Q: The target is an ArsR family transcriptional regulator from an unclassified Boseongicola: MSSIKQLQRADARLVILRVLSQDRGYSANHRILRISIDQLAAITLNDDQVKEHLSWLEDRGAVTTDSVPPFTLAKLTDYGLSLAEGHATLDGVSRPRPDQL

The starting nanobody, numbered sequentially, is: EVQLQASGGGLVQAGGSLRLSCAASGRTFSRSDYAWFRQAPGKEREFVTAILGFSGSTSYTDSVKGRFTISRDNAKNTVYLEMNSLKPEDTAVYYCATDDGTRPYYDIEGNDPAYWGQGTQVTVSS

Here is the predicted structure of the unmutated complex.
Amino acid sequence: MSSIKQLQRADARLVILRVLSQDRGYSANHRILRISIDQLAAITLNDDQVKEHLSWLEDRGAVTTDSVPPFTLAKLTDYGLSLAEGHATLDGVSRPRPDQL
Amino acid sequence: EVQLQASGGGLVQAGGSLRLSCAASGRTFSRSDYAWFRQAPGKEREFVTAILGFSGSTSYTDSVKGRFTISRDNAKNTVYLEMNSLKPEDTAVYYCATDDGTRPYYDIEGNDPAYWGQGTQVTVSS
């Protein structure tokens, strides 16, 4: 069985996708995402850990990233939007609850 | 500070059912993750199941999949473990546990959740 740590990683990734999906520009910087993960899922990450999640999602086509120091900017793709809305699934990303949609 | 109270254990025959409860107090329940662990005599404590606060995602150790169900009731600040088709090897002290997210989450794997309740004994006879 996966540890509770693996479940928390999947939740952090869903928070990222959900926050991006609710932004008018479908984008946010990594520091906003770090705060959101803490506020919504009670998961405390440092900047590098958030960036690792963004890289993981980018490798799988769910977001794109751009470095604008001191920030990493993330933008949602069409596939990432489908994950955030529960129309697609990805192993390693939690599924949204019906009441989150 | 979080306080957890597990209850509902008892003696049951193999094939029977029990429902464990874990009442939580002292913090916001709805965003916290909860887990059940168990410890049989002479064995190390082992993970049984977890439910996450944000997504409601659940995970189960292989030996209980299809037989155990974790759930939560945010109105009662309570997590439940429904145990069906119980086997003698499920005999253990069952603990509920939580982490409030104040640690980097990579630490939780090495030390398990930060807060633990008193255990409740489950005994399954043949």
């Amino acid at each position: 069985m996966s540890s509770i740590k693996q479940l928390q990683r999947a939740d952090a990734r869903l928070v990222i996708l959900r926050v991006l999906s609710q932004d008018r520009g479908y984008s946010a910087n990594h520091r906003i995402l770090r705060i959101s993960i803490d506020q919504l899922a009670a998961i405390t990450l440092n900047d590098d850990q958030v960036k690792e999640h963004l890289s993981w999602l980018e490798d799988r086509g769910a977001v794109t990233t751009d470095s604008v120091p001191p920030f990493t900017l993330a933008k949602l793709t069409d596939y990432g939007l489908s994950l955030a809305e529960g129309h697609a699934t990805l192993d390693g990303v939690s599924r949204p609850r019906p009441d989150q949609l | 500070e979080v306080q957890l109270q597990a209850s509902g254990g008892g003696l049951v025959q193999a094939g029977g059912s029990l429902r464990l409860s874990c009442a939580a107090s002292g913090r916001t329940f709805s965003r916290s993750d909860y887990a059940w662990f168990r410890q049989a005599p002479g064995k190390e404590r082992e993970f049984v199941t977890a439910i996450l606060g944000f997504s409601g995602s659940t995970s189960y150790t292989d030996s209980v999949k299809g037989r155990f169900t974790i759930s939560r009731d945010n109105a009662k600040n309570t997590v439940y473990l429904e145990m069906n088709s119980l086997k003698p090897e499920d005999t253990a002290v069952y603990y509920c546990a939580t982490d409030d997210g104040t640690r980097p989450y990579y630490d939780i794997e090495g030390n398990d959740p930060a807060y633990w309740g008193q255990g409740t004994q489950v005994t399954v006879s043949s």

A: All structures and binding outcomes here are computed, not measured.

Q: The first mutant is F54Y. The binder's Phe54, in CDR2, nestles among target Asp11, Leu14, Val15, Leu40 and Ala41, and its backbone hydrogen-bonds to Arg97 and Gln100. Is the edit predicted to improve binding, or is it a liability?

A: It improves predicted binding and becomes the current lead. Tyrosine keeps the ring and the same partners, so local contacts don't explain the gain. Elsewhere, binder Ser59 meets target Ile4 and binder Glu109 bonds to the backbone of Ser3 and Ile4, while binder Tyr105 loses target Gln8 and His53.

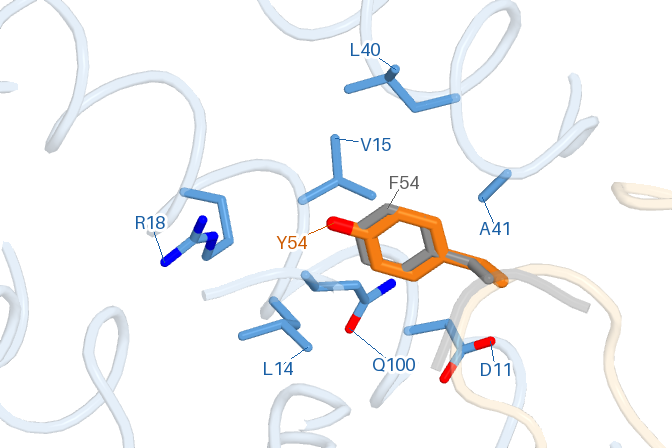
F54Y beside target Asp11, Leu14, Val15 and Leu40, with the old side chain gray, the new one orange and target residues blue. Throughout, dashed lines are the polar contacts of just the one model drawn; only those that persist from model to model count as bonds in the text.

Q: In CDR3, Gly101 hydrogen-bonds through its backbone to target Thr44, which Pro104 only grazes. Assuming G101N/P104R were built, would it beat the current lead?

A: Probably not; they're predicted to be even, so the lead stays. Both new residues merely brush the target, and the Thr44 bond disappears, as do binder Glu109's bonds to the target backbone. The larger polar side chains seem to add little.

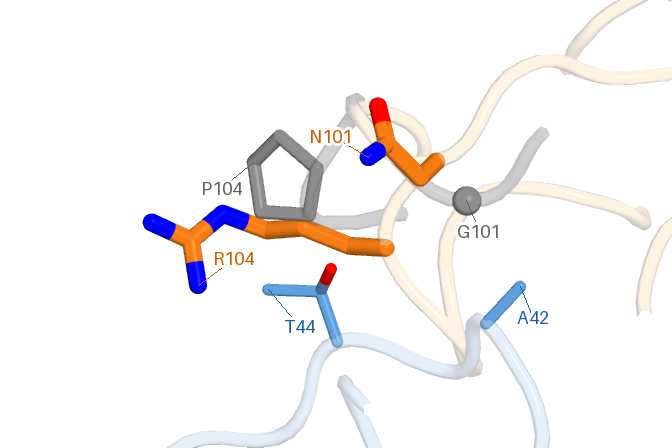
G101N/P104R near target Ala42 and Thr44.

Q: Tyr54 fills the patch around target Leu14, Val15 and Leu40, while binder Thr58 skims Leu7. What verdict would you give Y54D/T58W?

A: Unfavourable; predicted binding drops sharply, and no reliable placement emerges. Aspartate would put a negative charge among greasy residues and beside target Asp11, though the bulky tryptophan may share the blame.

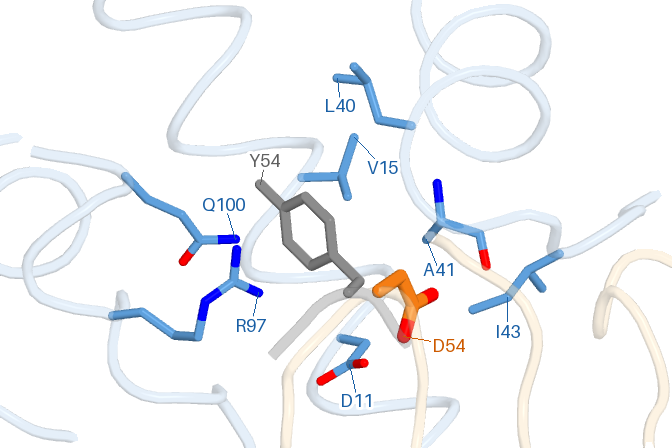
Y54D laid onto the earlier design's pose, near target Asp11, Val15 and Leu40.

Q: Y54L/D100N puts leucine in that same patch and changes CDR3's Asp100, which hardly reaches target Ala42. Improvement or liability?

A: A severe liability in the predictions, with the pose left uncertain. Leucine is hydrophobic but lacks a broad, flat face, so shape may matter here, although neither edit is isolated.

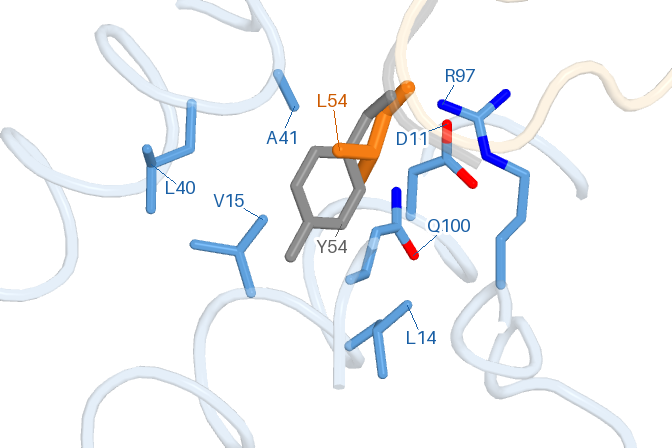
Y54L among target Leu14, Val15 and Leu40.

Q: The binder's Ser55 hydrogen-bonds to target Asp11 through both backbone and side chain, and Asp107 rests against target Lys5. Would S55Q/D107S outdo the current lead?

A: Probably not; it's predicted to fall far short and has no dependable pose. Glutamine may be too long for serine's close-range bond, and losing Asp107 removes a negative charge beside a lysine.

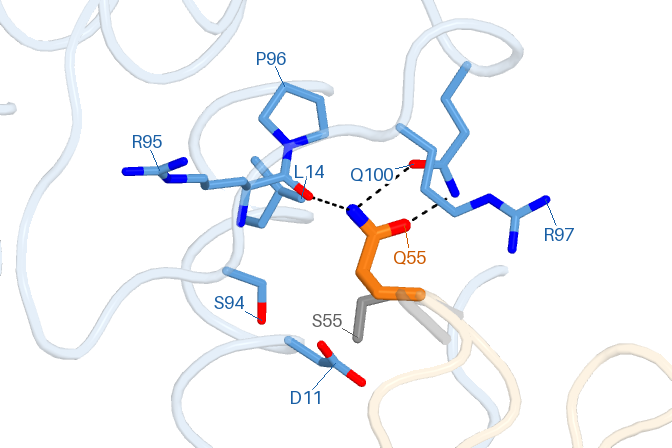
S55Q near target Asp11, Arg95 and Arg97.

Q: What is the verdict on Y54K/E109Q? Besides the ring lying against target Val15 and Leu40, it replaces CDR3's Glu109, which hydrogen-bonds to target Ser2, Ser3 and the Ile4 backbone.

A: Unfavourable; computed binding falls steeply, and the docking is unresolved. A flexible, charged lysine seems a poor substitute for a ring on a largely nonpolar patch. This pair can't reveal what E109Q does alone.

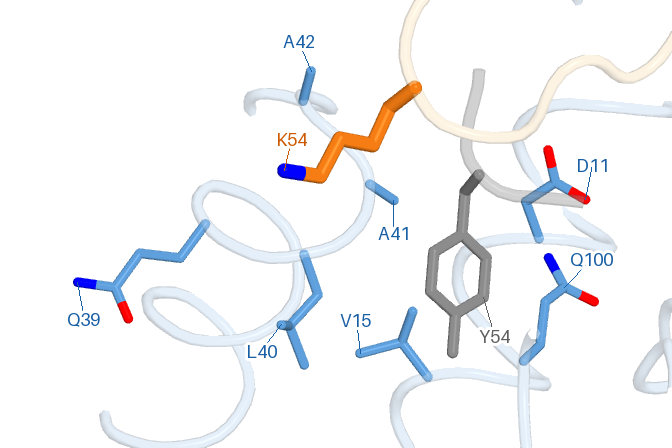
Y54K near target Asp11, Val15 and Leu40.

Q: CDR2's Ser57 lies against target Leu7, and binder Asp100 is at the fringe of target Ala42. Does S57R/D100T help or hurt?

A: It hurts predicted binding badly, leaving no trustworthy pose. Both edits make the binder more positive near a target face bearing several arginines, but the old contacts don't identify a cause.

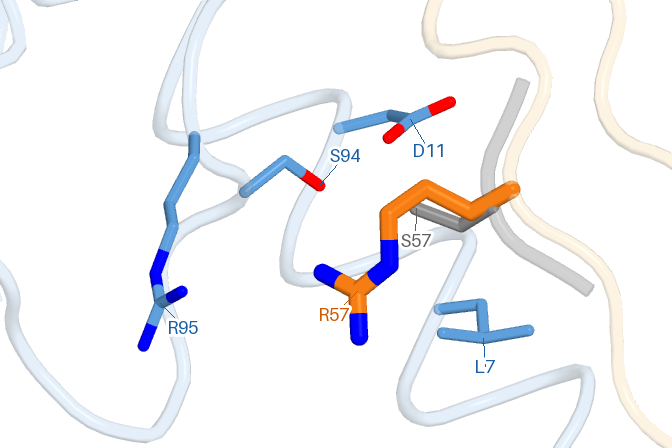
S57R near target Leu7, Asp11 and Ser94.

Q: S57R/Y105R repeats the edit beside target Leu7 and replaces CDR3's Tyr105, which has no steady target contact in the current lead. Would it come out ahead?

A: Probably not; it's expected to trail far behind, without a settled pose. Tyr105 did touch target Arg9 in the starting design, so an arginine there might be repelled. Either edit could be responsible.

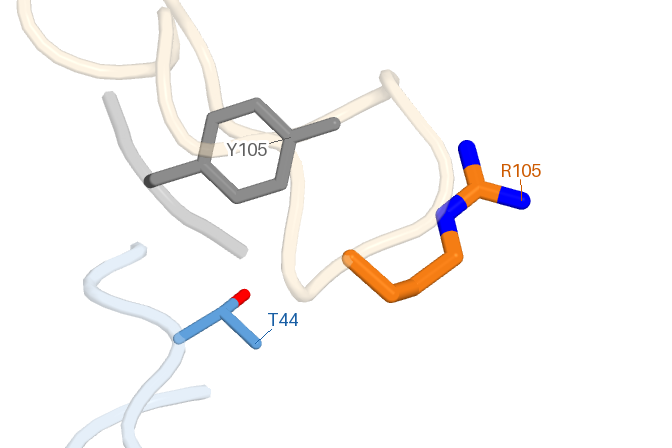
Y105R laid onto the earlier design's pose, near target Thr44.

Q: CDR2's Leu52 fits against target Ile4, Leu7 and Gln8, and Ser57 also meets Leu7. How would you judge L52F/S57D?

A: Unfavourable; modelled binding plunges, and the placement is unreliable. Phenylalanine may crowd the target helix, while aspartate brings a charge next to Leu7 and near Asp11.

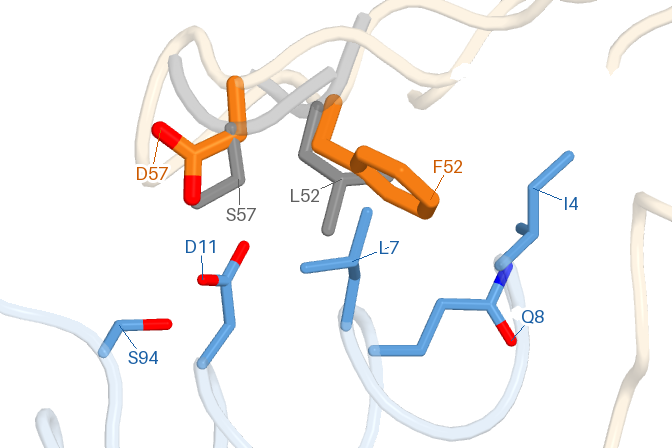
L52F/S57D beside target Ile4, Leu7, Gln8 and Asp11.

Q: Y54S, on its own, shrinks the side chain that covers target Leu14, Val15 and Leu40. Is that an improvement or a liability?

A: A major predicted liability, with no credible pose. This single edit isolates the position. Serine offers a hydroxyl but no ring, suggesting that tyrosine's broad nonpolar surface is what counts.

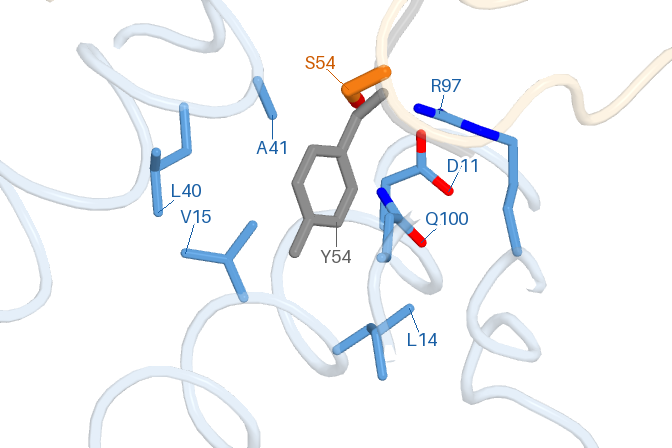
Y54S laid onto the earlier design's pose, near target Leu14, Val15 and Leu40.

Q: Y54Q/I108V puts an amide in that patch and trims CDR3's Ile108, which leans on target Ile4. Would it beat the current lead?

A: Probably not; it's predicted to fall short, and its pose is doubtful. Both edits give up hydrophobic surface, which plausibly weakens two separate contact points.

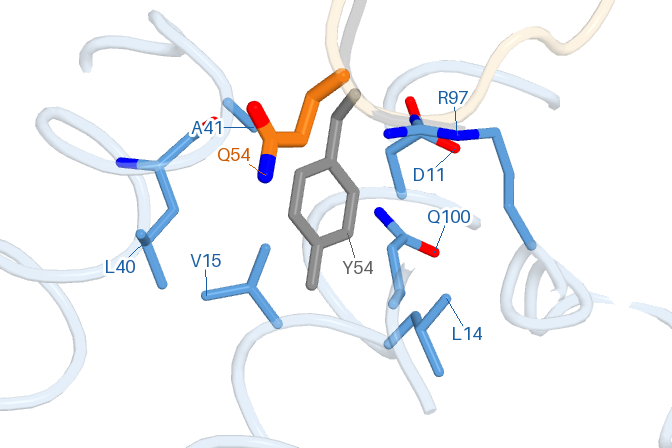
Y54Q laid onto the earlier design's pose, near target Asp11, Val15 and Leu40.

Q: What verdict goes to S55Y, which replaces the binder serine hydrogen-bonded to target Asp11?

A: Unfavourable; predicted binding goes down, and no firm placement is found. Tyrosine's hydroxyl sits much farther from the backbone than serine's. As with glutamine, the side chain may simply be too large.

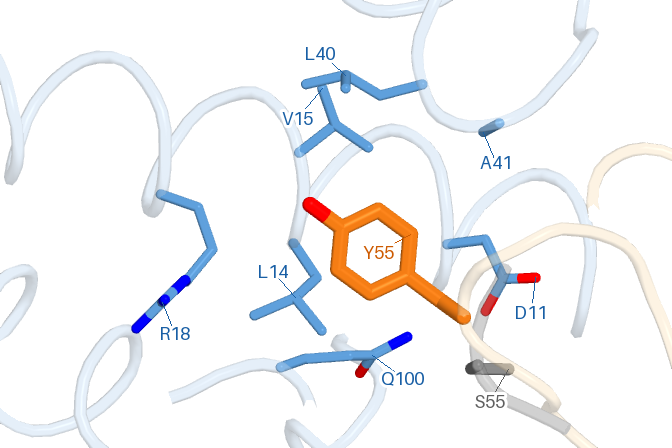
S55Y near target Asp11, Leu14 and Arg18.

Q: Y54H offers a different ring to target Leu14, Val15 and Leu40. Does it improve binding or impair it?

A: It greatly impairs predicted binding, and the pose is indeterminate. Histidine is smaller and more polar than phenylalanine or tyrosine, so aromaticity alone appears insufficient.

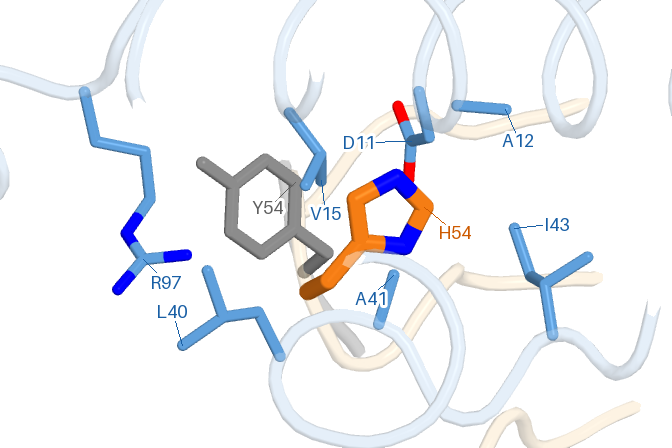
Y54H laid onto the earlier design's pose, near target Asp11, Val15 and Leu40.

Q: CDR2's Gly56 just brushes target Arg97, while binder Glu109 bonds to target Ser2, Ser3 and the Ile4 backbone. If G56Y/E109Q were built, would it surpass the current lead?

A: Most likely, yes; predicted binding improves, and it becomes the current lead. Tyr56 now lies against Arg97, where an aromatic face could favourably meet the positive charge. Gln109 keeps touching Ser2 and Ile4 and retains the Ile4 backbone bond, but loses the other bonds. Neither edit can take sole credit, though E109Q is evidently tolerable here.

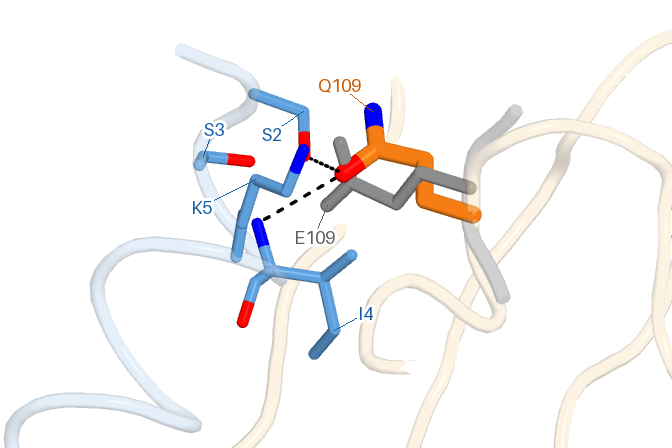
E109Q beside target Ser2, Ser3 and Ile4.

Q: CDR1's Arg31 hydrogen-bonds to the backbone of target Asp38 and touches Ala42, and binder Thr58 skims Leu7. Your verdict on R31T/T58L?

A: Unfavourable; computed binding declines. Thr31 contacts target Leu40 but lacks the backbone bond, probably for want of arginine's reach, and Leu58 still hardly meets Leu7. Binder Ser59 also loses target Ile4, while binder Tyr106 bonds to Gln8 through its side chain instead of its backbone.

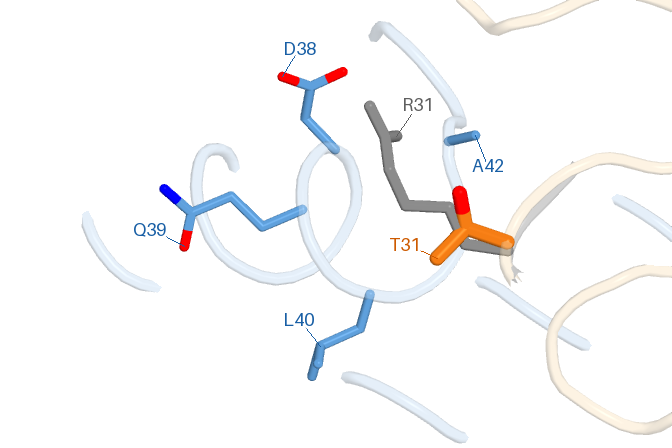
R31T near target Asp38, Leu40 and Ala42.

Q: Y54D/Y56W changes both CDR2 tyrosines, one against target Val15 and Leu40, the other against Arg97. Improvement or liability?

A: A large liability by prediction, with no convincing pose. Aspartate at 54 again accompanies a steep loss, making it the likelier cause and leaving tryptophan's own effect unknown.

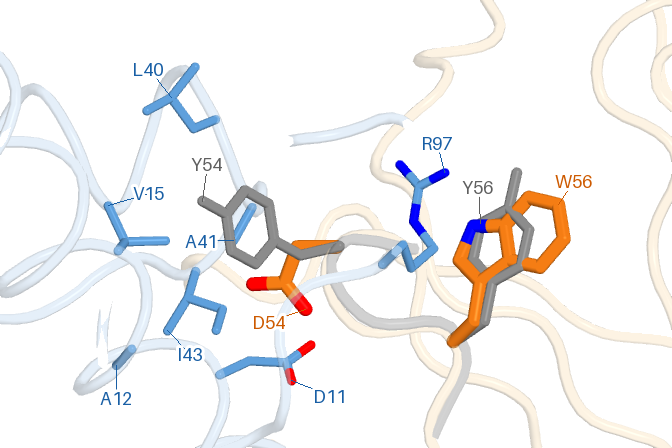
Y54D/Y56W laid onto the earlier design's pose, near target Asp11, Val15 and Arg97.

Q: CDR1's Asp33 hydrogen-bonds to target Gln8, and binder Ser57 rests against Leu7. Would D33I/S57R beat the current lead?

A: Most likely, yes; it's predicted to bind better and takes over as the current lead. Arg57 keeps Leu7 and reaches target Ser94 with a hydrogen bond, while Ile33 gives up Gln8 and only grazes Ile4. Binder Arg31 shifts from target Ala42 to Leu40, and binder Leu52 and Ser59 lose contacts with target Ile4 and Ser3, respectively. The new bond may help, but S57R also appeared in two much poorer mutants, so its partner edit or the newer background probably matters.

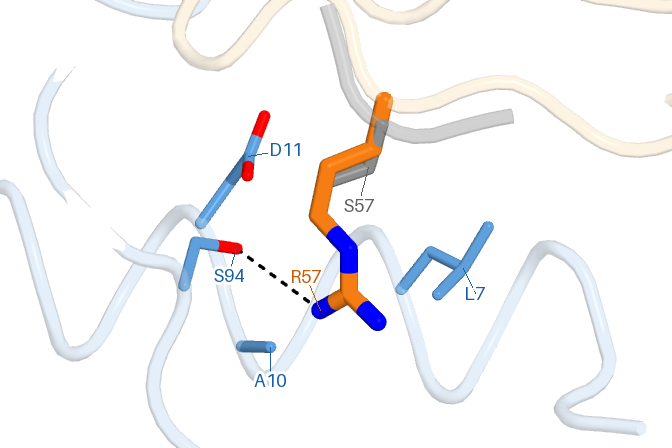
S57R near target Leu7, Asp11 and Ser94.

Q: In CDR3, Thr102 lightly touches target Thr44, and Pro104 grazes Thr44 and Gln49. What verdict would you give T102S/P104S?

A: Unfavourable; predicted binding goes down. Both serines remain peripheral, and losing proline may loosen the loop. Binder Arg57 loses target Ser94, Tyr105 loses Arg9 and Ser59 trades Ile4 for Leu7. New contacts from binder Ile33 to target Gln8 and binder Phe47 to target Ile4 apparently don't compensate.

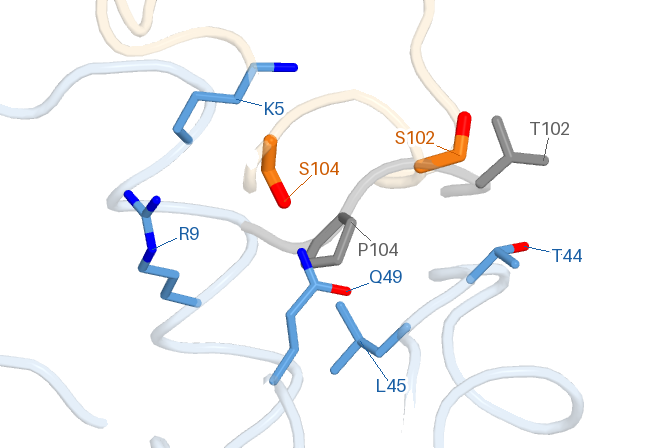
T102S/P104S near target Thr44, Leu45 and Gln49, with the old binder laid onto the new pose.

Q: Which design is best overall?

A: The one carrying D33I/F54Y/G56Y/S57R/E109Q. It is predicted to bind far better than the start, with moderate confidence in its interface: EVQLQASGGGLVQAGGSLRLSCAASGRTFSRSIYAWFRQAPGKEREFVTAILGYSYRTSYTDSVKGRFTISRDNAKNTVYLEMNSLKPEDTAVYYCATDDGTRPYYDIQGNDPAYWGQGTQVTVSS

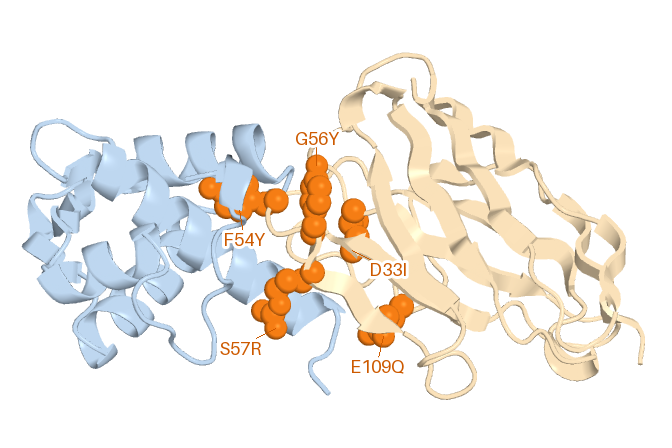
The final complex, with the target pale blue, the binder pale orange and side chains that differ from the start as orange spheres.

Q: What does this target want from a binder?

A: The predictions favour a CDR2 built around a large, six-membered ring at 54, preferably tyrosine, covering target Leu14, Val15, Leu40 and Ala41. Beside it, they favour a small serine at 55 bonding to Asp11 and leucine at 52 against Leu7 and Gln8. Tyrosine at 56 against Arg97 and arginine at 57 reaching Ser94 also fit, though each arrived with a partner edit, Gln109 and Ile33 respectively.

Around that core, the best model uses binder Arg31 to reach the target backbone at Gln39, Gly101 to bond with Thr44, and Tyr105 to lie against Arg9 and Leu45 and bond with His53. Binder Ser59, Ile108 and Gln109 surround target Ile4.

The predictions disfavour small, charged or more polar replacements at 54 and bulk at 55. On weaker evidence from paired edits, they also argue against leucine at 54, shortening Arg31 and putting serines at 102 and 104.